The target is a putative ferredoxin from Cytobacillus.

Target sequence: MKYSVCKAEDLQIGQMKAFTVERKSIVVVRSQEGELYALRNVCPHKGPALSEGSLDGTCTANEPGEYNLEKVGEVIKCPWHNWEFDIKTGCSIFDPENVRVKTFDVIEEEGTVFVQV

Starting nanobody, numbered sequentially along the chain: QVQLQESGGGLVQPGGSLRLSCAASGLTSSTYYLGWFRQAPGKEREFVAMIRWDTGRTDYADSVKGRFTISRDNGKNTVYLQMDSLKPEDTAVYYCAASKILSTRYYLEELYSSWGQGTQVTVSS

Here is the predicted structure of the unmutated complex.
């Protein structure tokens, strides 16, 4: 069942907003590439709302002394302890096999954003 | 109503190149996916490439990545598929498709409500 949550113009690149859909809090994010993603708006680490954190990248190092920022605008950081989740998969960056947040399909049609629950 | 017309198909040797064109009309906004799908004899129609009209973002099926390039002509409402390093397994009818529904599931043919008639590409020695 799809539910209208906002207009497309209300979610600019790099923005995220929380909505209540069927009694679930869901955060919707527009990525740097302009695609929309939706996740359950609850961090599995003690339960704060992910929408109250930040939308950033993650740091990696491929060689000693190297510092790279990757996945810019594609990582939600939990507000309490900065746990990092990939917006596309819902998986924790550092523990993807054991920790994830549920994702939802998002569609955009005629300027309206819908979440499918 | 969006209407799509493909052209540029033909017969080519392995390792050769072709450029497919898709002329689109009836686009009421810039918020569409335009995509290419293909169907080989006896197989299901499969995703090849997509371009998001408003941003120019592209994506490709793994089987064609690095060999095919989707692009658009800003002034002509035309989408192109440049196909390089063609292989016999690329032989198929190629379809242009459009979706006004934007979703990260753009690789699924069910998302697309408008389709062209198809153009045959044959790669044979």
């Amino acid at each position: 069942m799809k539910y209208s949550v906002c207009k497309a113009e209300d979610l600019q690149i790099g923005q995220m907003k929380a909505f209540t859909v069927e009694r679930k809090s869901i955060v919707v994010v527009r990525s740097q590439e302009g695609e929309l993603y939706a996740l359950r708006n609850v961090c599995p680490h003690k339960g704060p709302a992910l929408s109250e954190g930040s939308l950033d990248g993650t740091c990696t190092a491929n060689e000693p002394g190297e510092y790279n920022l990757e996945k810019v605008g594609e990582v939600i950081k939990c507000p309490w302890h900065n746990w990092e989740f990939d917006i596309k998969t819902g998986c924790s960056i550092f523990d993807p096999e054991n920790v994830r947040v549920k994702t939802f399909d998002v569609i955009e049609e005629e300027g309206t954003v819908f979440v499918q629950v | 109503q969006v209407q799509l017309q493909e052209s540029g198909g033909g017969l080519v040797q392995p390792g050769g190149s072709l450029r497919l064109s898709c002329a689109a009309s009836g686009l009421t906004s810039s918020t569409y996916y335009l995509g290419w799908f293909r169907q080989a004899p006896g197989k299901e129609r499969e995703f090849v490439a997509m371009i998001r009209w408003d941003t120019g973002r592209t994506d490709y099926a793994d089987s064609v990545k690095g060999r095919f390039t989707i692009s658009r002509d800003n002034g002509k409402n035309t989408v192109y598929l440049q196909m390089d390093s063609l292989k016999p397994e690329d032989t198929a009818v190629y379809y242009c498709a459009a979706s006004k529904i934007l979703s990260t599931r753009y690789y699924l043919e069910e998302l697309y409500s408008s389709w062209g008639q198809g153009t045959q590409v044959t790669v044979s020695s």

All structures and outcomes here were computed, so each verdict comes from a prediction of the interface and not from an experiment.

The first mutant combined T31→V in the nanobody's CDR1 with L102→Y in CDR3. T31 had no steady contact with the target, while L102 rested against target E108 and shared a backbone hydrogen bond with it. Predicted affinity decreased sharply. The mutant could not be placed on the target with confidence, so neither mutation could be singled out. The starting design remained the template, the best design so far, on which each new mutant was built.

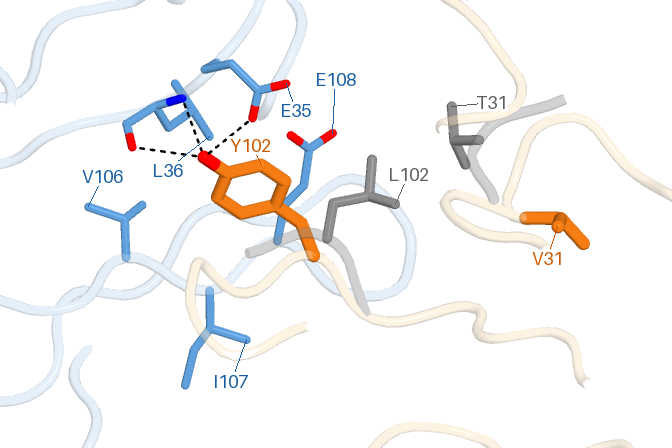
L102→Y and T31→V with target E35, L36 and E108; in the close-ups, old side chains are gray, new ones orange and target residues blue. Each close-up shows one of several predicted models, with close polar atoms joined by dashes; the description keeps to bonds found in a majority of the models.

Next came Y32→F in CDR1 and I101→V in CDR3. Y32 made no lasting contact, and I101 lay against target I107 and E109. The predicted effect was positive, and both mutations entered the template. F32 now touched target E108, while the smaller V101 kept both of the isoleucine's partners. Losing the hydroxyl may have let the ring settle against the glutamate's carbon chain, though either mutation could have supplied the gain.

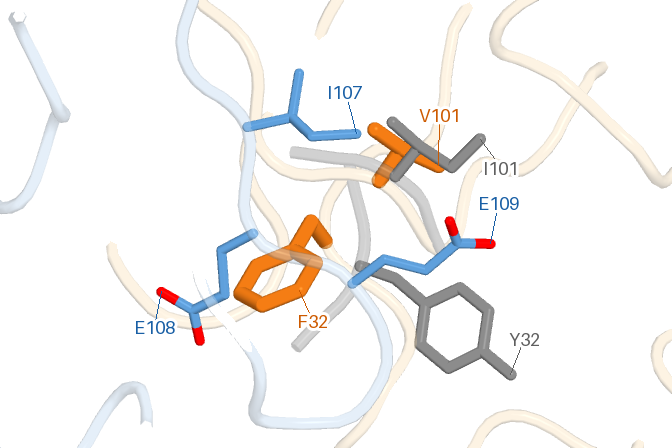
I101→V and Y32→F with target I107, E108 and E109.

L102→Y was then paired with Y106→P, also in CDR3. The leucine touched target L36 and E108, whereas Y106 had no steady partner. This mutant was expected to be a stronger binder and became the template. Y102 kept the leucine's contacts, reached target E35 with both packing and a hydrogen bond, and also bonded to the backbone of target L36. Nearby, nanobody T104 left target Y37 and formed hydrogen bonds with target D105 and the V106 backbone.

Tyrosine plausibly suited this spot by offering a broad ring with a polar tip. P106 made no steady contact but may have stiffened the loop. In hindsight, the first mutant's loss probably came from T31→V or from the different template.

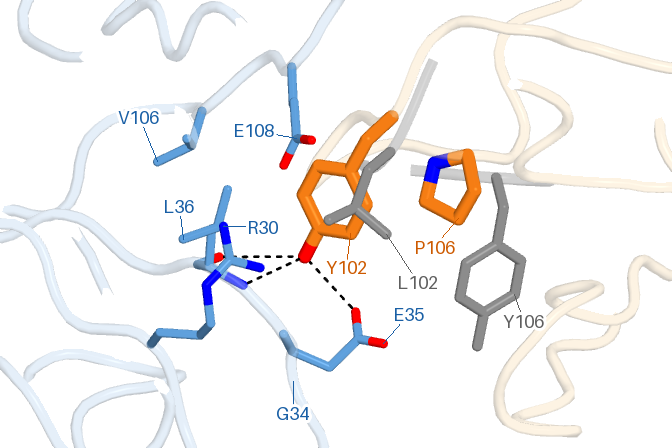
L102→Y and Y106→P with target E35, L36, V106 and E108.

The following mutant carried R52→Y in CDR2 and V101→K. R52 formed a salt bridge with target E35 and a hydrogen bond to the G34 backbone, despite lying near the target's like-charged R30. V101 sat against target E109. The pair was predicted to be highly damaging. K101 gained a salt bridge with E109, but Y52 merely leaned on E35, and Y102 lost its hydrogen bond to that glutamate. The new charge pair apparently could not repay the polar bonds lost around E35.

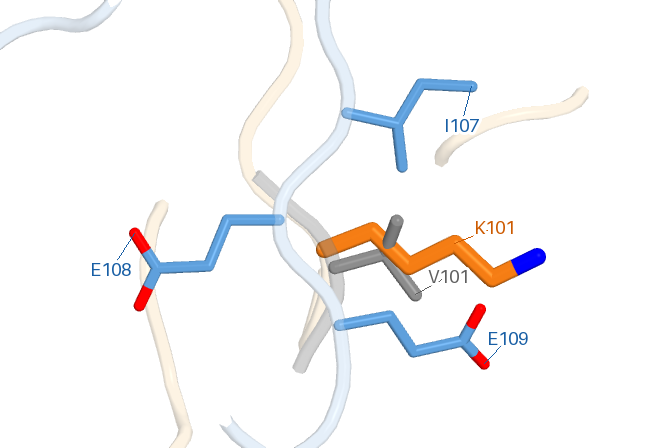
V101→K with target I107, E108 and E109.

K100→Y and T104→P both altered CDR3. K100 only grazed target E108 and E109, while T104 hydrogen-bonded to target D105 and the V106 backbone. The result was far inferior by the score, and no reliable pose emerged. Proline has neither a hydroxyl nor a backbone NH, so it probably disrupted the threonine's bonds to the target strand, although Y100 may have contributed.

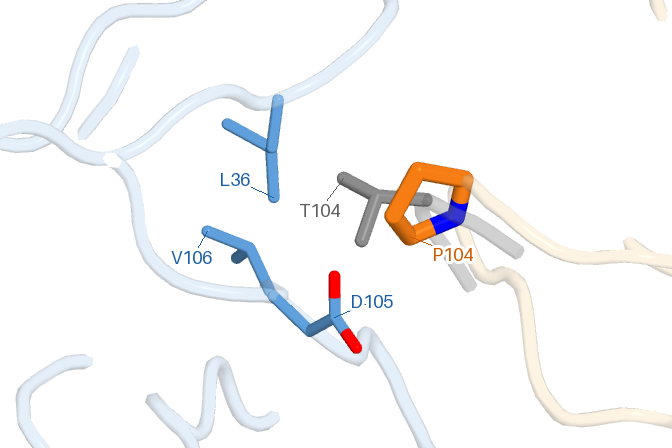
T104→P with target L36, D105 and V106.

F32→L was tested with R57→K in CDR2. F32 touched target E108, and R57 lay along target E35 in a salt bridge. Predicted affinity fell steeply, and the binding pose became uncertain. Both swaps kept the general character of the side chain, so the flat shape of the ring or of the arginine's charged head may have mattered.

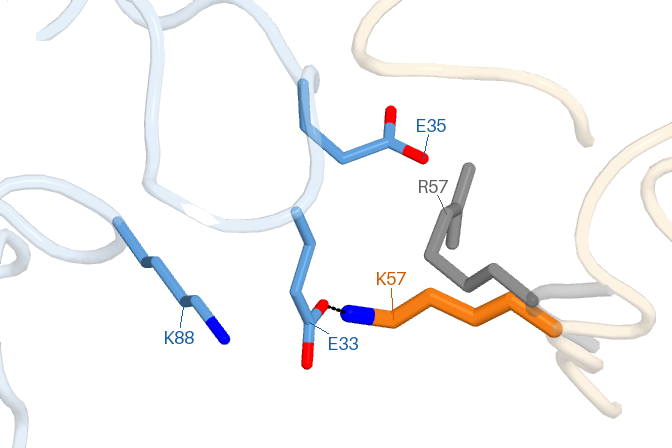
R57→K with target E33, E35 and K88.

Another mutant introduced R52→L and V101→R, replacing the arginine that bridged to target E35 and the valine beside target E109. It was expected to be a much weaker binder. L52 and R101 each touched the same glutamate as before, but neither formed a salt bridge, and T104's renewed contact with target Y37 did not compensate. As with tyrosine, a neutral residue at 52 seemed a poor partner for E35, though a long side chain at 101 could also have hurt.

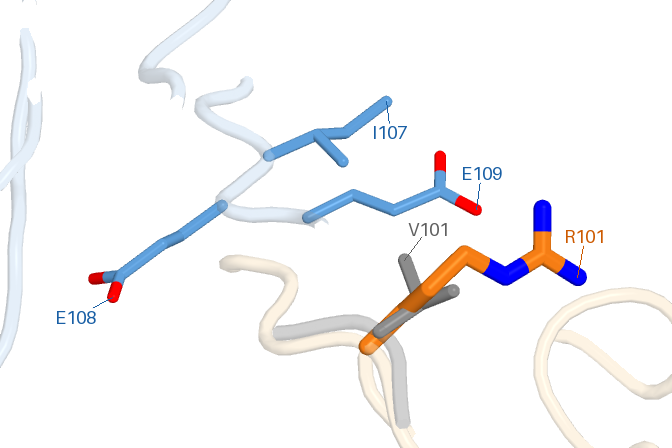
V101→R with target I107, E108 and E109.

S103→Y and R105→Y placed two rings in CDR3. S103 had only brushed target V106 and I107, while R105 formed a salt bridge with target D105. The predicted effect was strongly negative, leaving no trustworthy model of the complex. Tyrosine could not replace the arginine's charge, and a ring at 103 may have crowded the target strand.

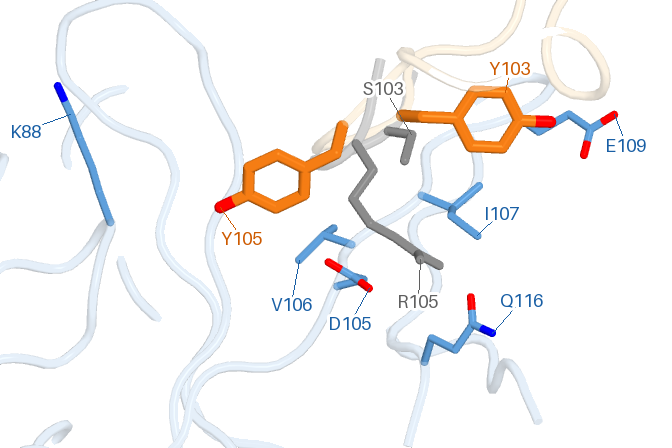
R105→Y and S103→Y, laid onto the template's pose, with target D105, V106 and I107.

V101→K returned alongside Y102→E. The valine contacted target E109, and the tyrosine spanned target E35, L36 and E108. By the score, this mutant was greatly inferior. Its pose was unresolved, but a glutamate at 102 would have sat between two target glutamates, making repulsion a likely cause alongside the loss of the ring.

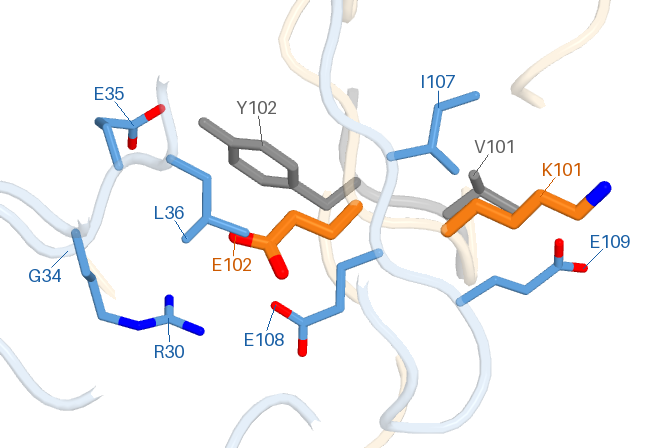
Y102→E and V101→K, laid onto the template's pose, with target E35, L36, E108 and E109.

F32→W was then combined with D54→R in CDR2. F32 rested on target E108, and D54 had no steady contact. The pair was predicted to be advantageous, and both mutations were carried forward. W32 only skimmed target G34, E35 and E108, and R54 found no lasting partner. Elsewhere in the nanobody, R57 gained a salt bridge with target E33 while packing less on E35, and T104 regained target Y37. R52 moved away from target R30 and lost its bond to G34.

The mutated residues' own contacts did not explain the gain. Replacing a negative charge with a positive one may have made CDR2 a better match for this acidic surface.

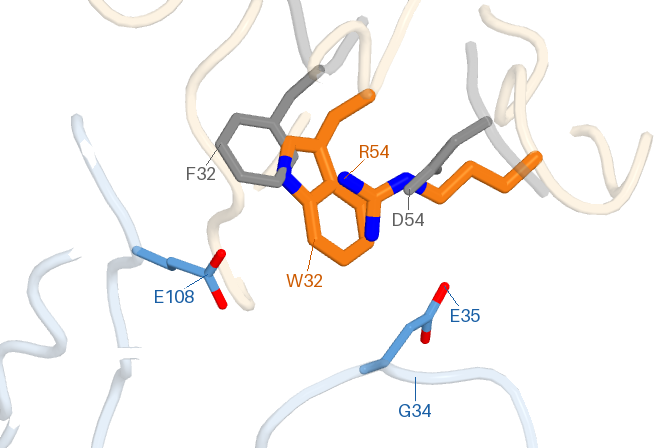
F32→W and D54→R with target G34, E35 and E108.

On the new template, V101→F and R105→Y replaced the residues touching target E109 and D105, respectively. Predicted affinity decreased heavily, with no dependable pose. This was another loss involving Y105, consistent with a need for the salt bridge, but the bulk of F101 was an equally possible cause.

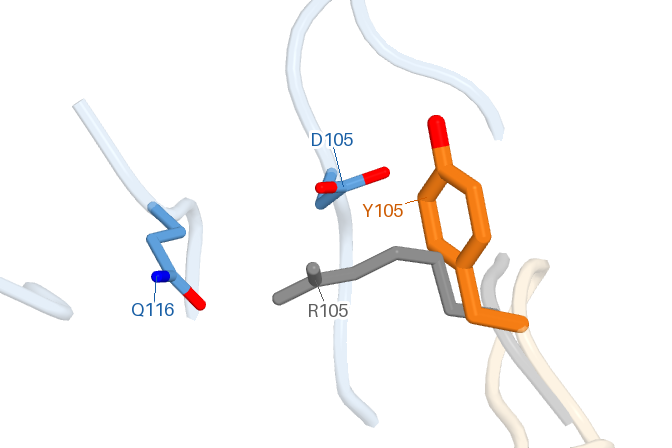
R105→Y, laid onto the template's pose, with target D105 and Q116.

R57→N came with V101→Y. R57 bridged to target E33 and E35, close to the target's positive K88, and V101 still met target E109. The mutations were predicted to be severely damaging, and the nanobody could not be positioned reliably. A short, neutral asparagine could form neither salt bridge, and position 101 may have lacked room for a ring.

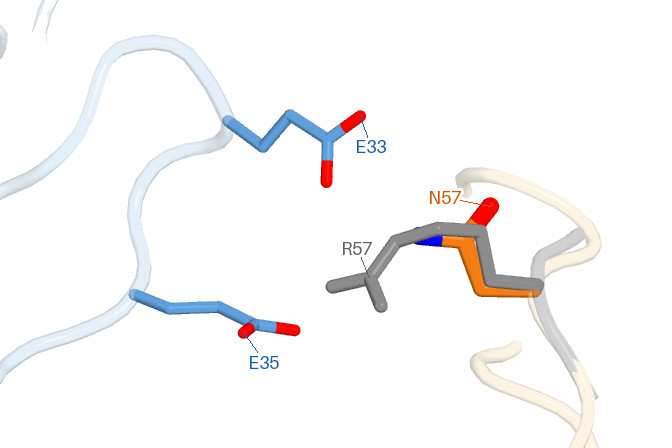
R57→N, laid onto the template's pose, with target E33 and E35.

K100→S and T104→S shortened two CDR3 side chains. K100 scarcely reached target E108, whereas T104 nestled against target Y37 and V106 and hydrogen-bonded to D105 and the V106 backbone. A much weaker binder was predicted. S104 kept the bonds to V106 but lost the packing and the bond to D105. S100 stayed marginal, and Y102 picked up target I107. The threonine's methyl group probably helped seat the loop, although removing the lysine's charge near an acidic patch may also have been costly.

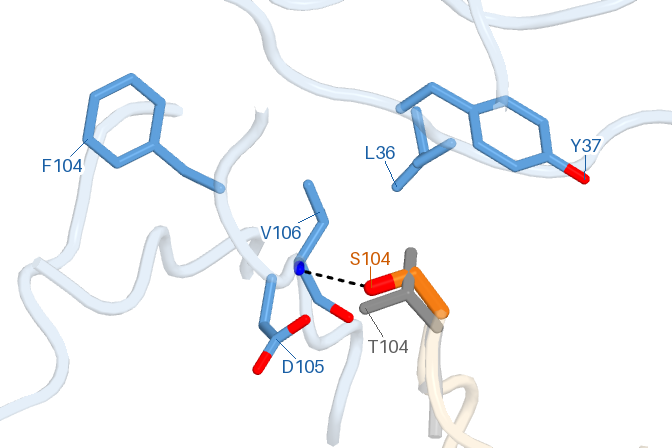
T104→S with target Y37, D105 and V106.

Y102→D and T104→E changed the two residues that shared backbone hydrogen bonds with the target, at E108 and V106. The predicted effect was very negative, and no convincing pose was found. The new acids would have faced target E35, E108 and D105, so repulsion likely compounded the loss of packing.

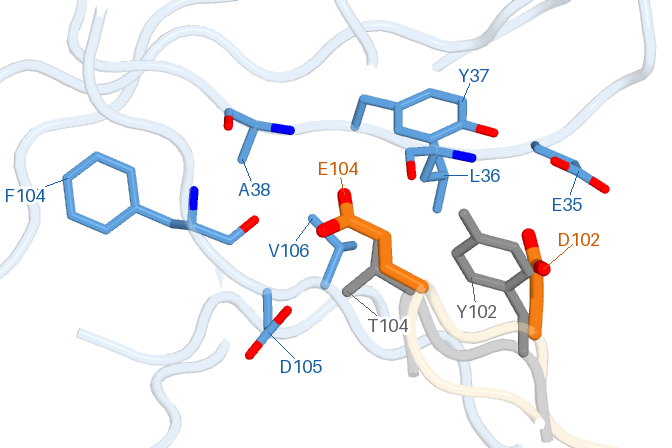
T104→E and Y102→D, laid onto the template's pose, with target E35, Y37, D105 and V106.

In CDR2, R52→H was paired with T55→P. R52 held its salt bridge to target E35, and T55 touched target E33. Predicted affinity decreased, though less drastically than in the earlier losses. P55 kept the E33 contact, but H52 only rested against E35. R57 also packed on E35 and lost its bridge to E33. Histidine is shorter than arginine and mostly neutral, so weaker charge pairing was a plausible reason, perhaps worsened by proline reshaping the loop.

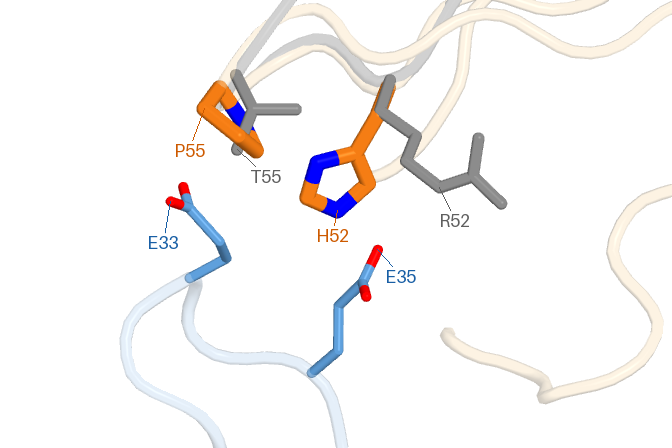
R52→H and T55→P with target E33 and E35.

W32→F and Y102→L restored two earlier residues. W32 lightly touched target G34, E35 and E108, while Y102 contacted target E35, L36, V106 and E108. The mutant proved far inferior by the score. F32 returned to E108, and L102 kept L36 and E108 but lost E35, V106 and the hydrogen bond to the L36 backbone. R57 also lost its bridge to target E33, and T104 packed less on V106. This supported the value of tyrosine's reach and hydroxyl, without separating it from the change at 32.

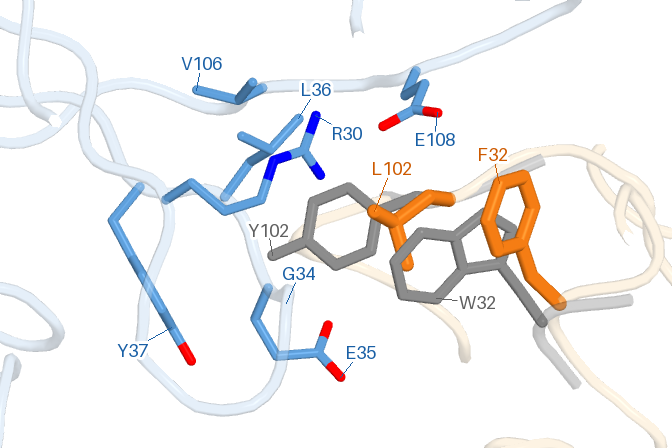
Y102→L and W32→F with target E35, L36, V106 and E108.

V101→Y was also tried with Y102→P. The valine lay against target E109, and the tyrosine's contacts included a backbone hydrogen bond with target E108. These mutations were predicted to be very damaging, and the pose was again uncertain. Proline would have removed both the ring and the backbone NH at 102, while Y101 added bulk next door.

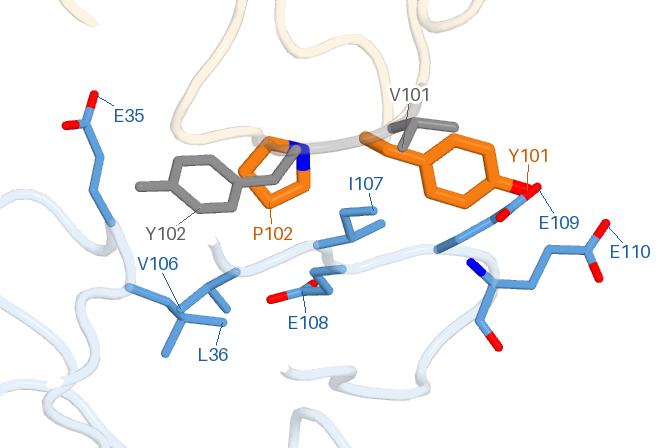
Y102→P and V101→Y, laid onto the template's pose, with target E35, L36, E108 and E109.

The best design overall was the template established by F32→W and D54→R. Relative to the start, it carried Y32→W, D54→R, I101→V, L102→Y and Y106→P. It was expected to be a much stronger binder, and its interface was modelled with confidence.

Final sequence: QVQLQESGGGLVQPGGSLRLSCAASGLTSSTWYLGWFRQAPGKEREFVAMIRWRTGRTDYADSVKGRFTISRDNGKNTVYLQMDSLKPEDTAVYYCAASKVYSTRPYLEELYSSWGQGTQVTVSS

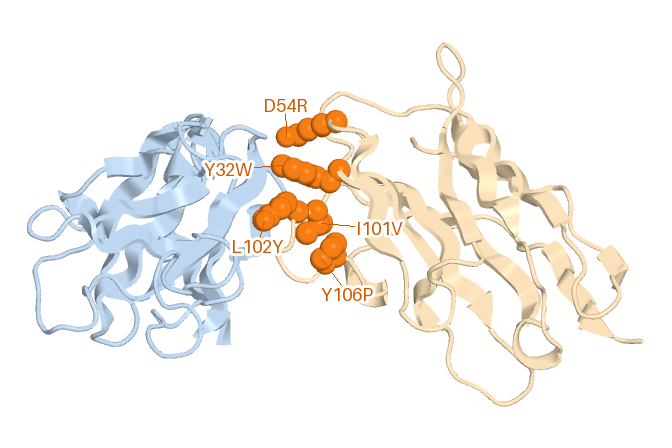
The final complex, with the target pale blue, the nanobody pale orange and the side chains that differ from the start shown as orange spheres.

For this target, the predictions favored a CDR3 that hydrogen-bonded to the backbone of the strand at V106 and E108, with positive side chains meeting the surrounding acids. Mutations always came in pairs, so the preferences at single positions are inferences. Nanobody position 102 did best with tyrosine, which spanned target E35, L36, V106 and E108. Position 104 favored threonine, able both to pack against target Y37 and V106 and to form hydrogen bonds. A compact valine suited 101, beside target E109.

Arginines were favored at nanobody positions 52 and 57, facing target E35 and E33, and at 105, facing target D105. An aromatic residue at 32, arginine at 54 and proline at 106 accompanied predicted gains despite little direct contact. The changes to avoid, by these predictions, were acids or proline at 102 and 104, long or aromatic side chains at 101, and replacement of the salt-bridging arginines.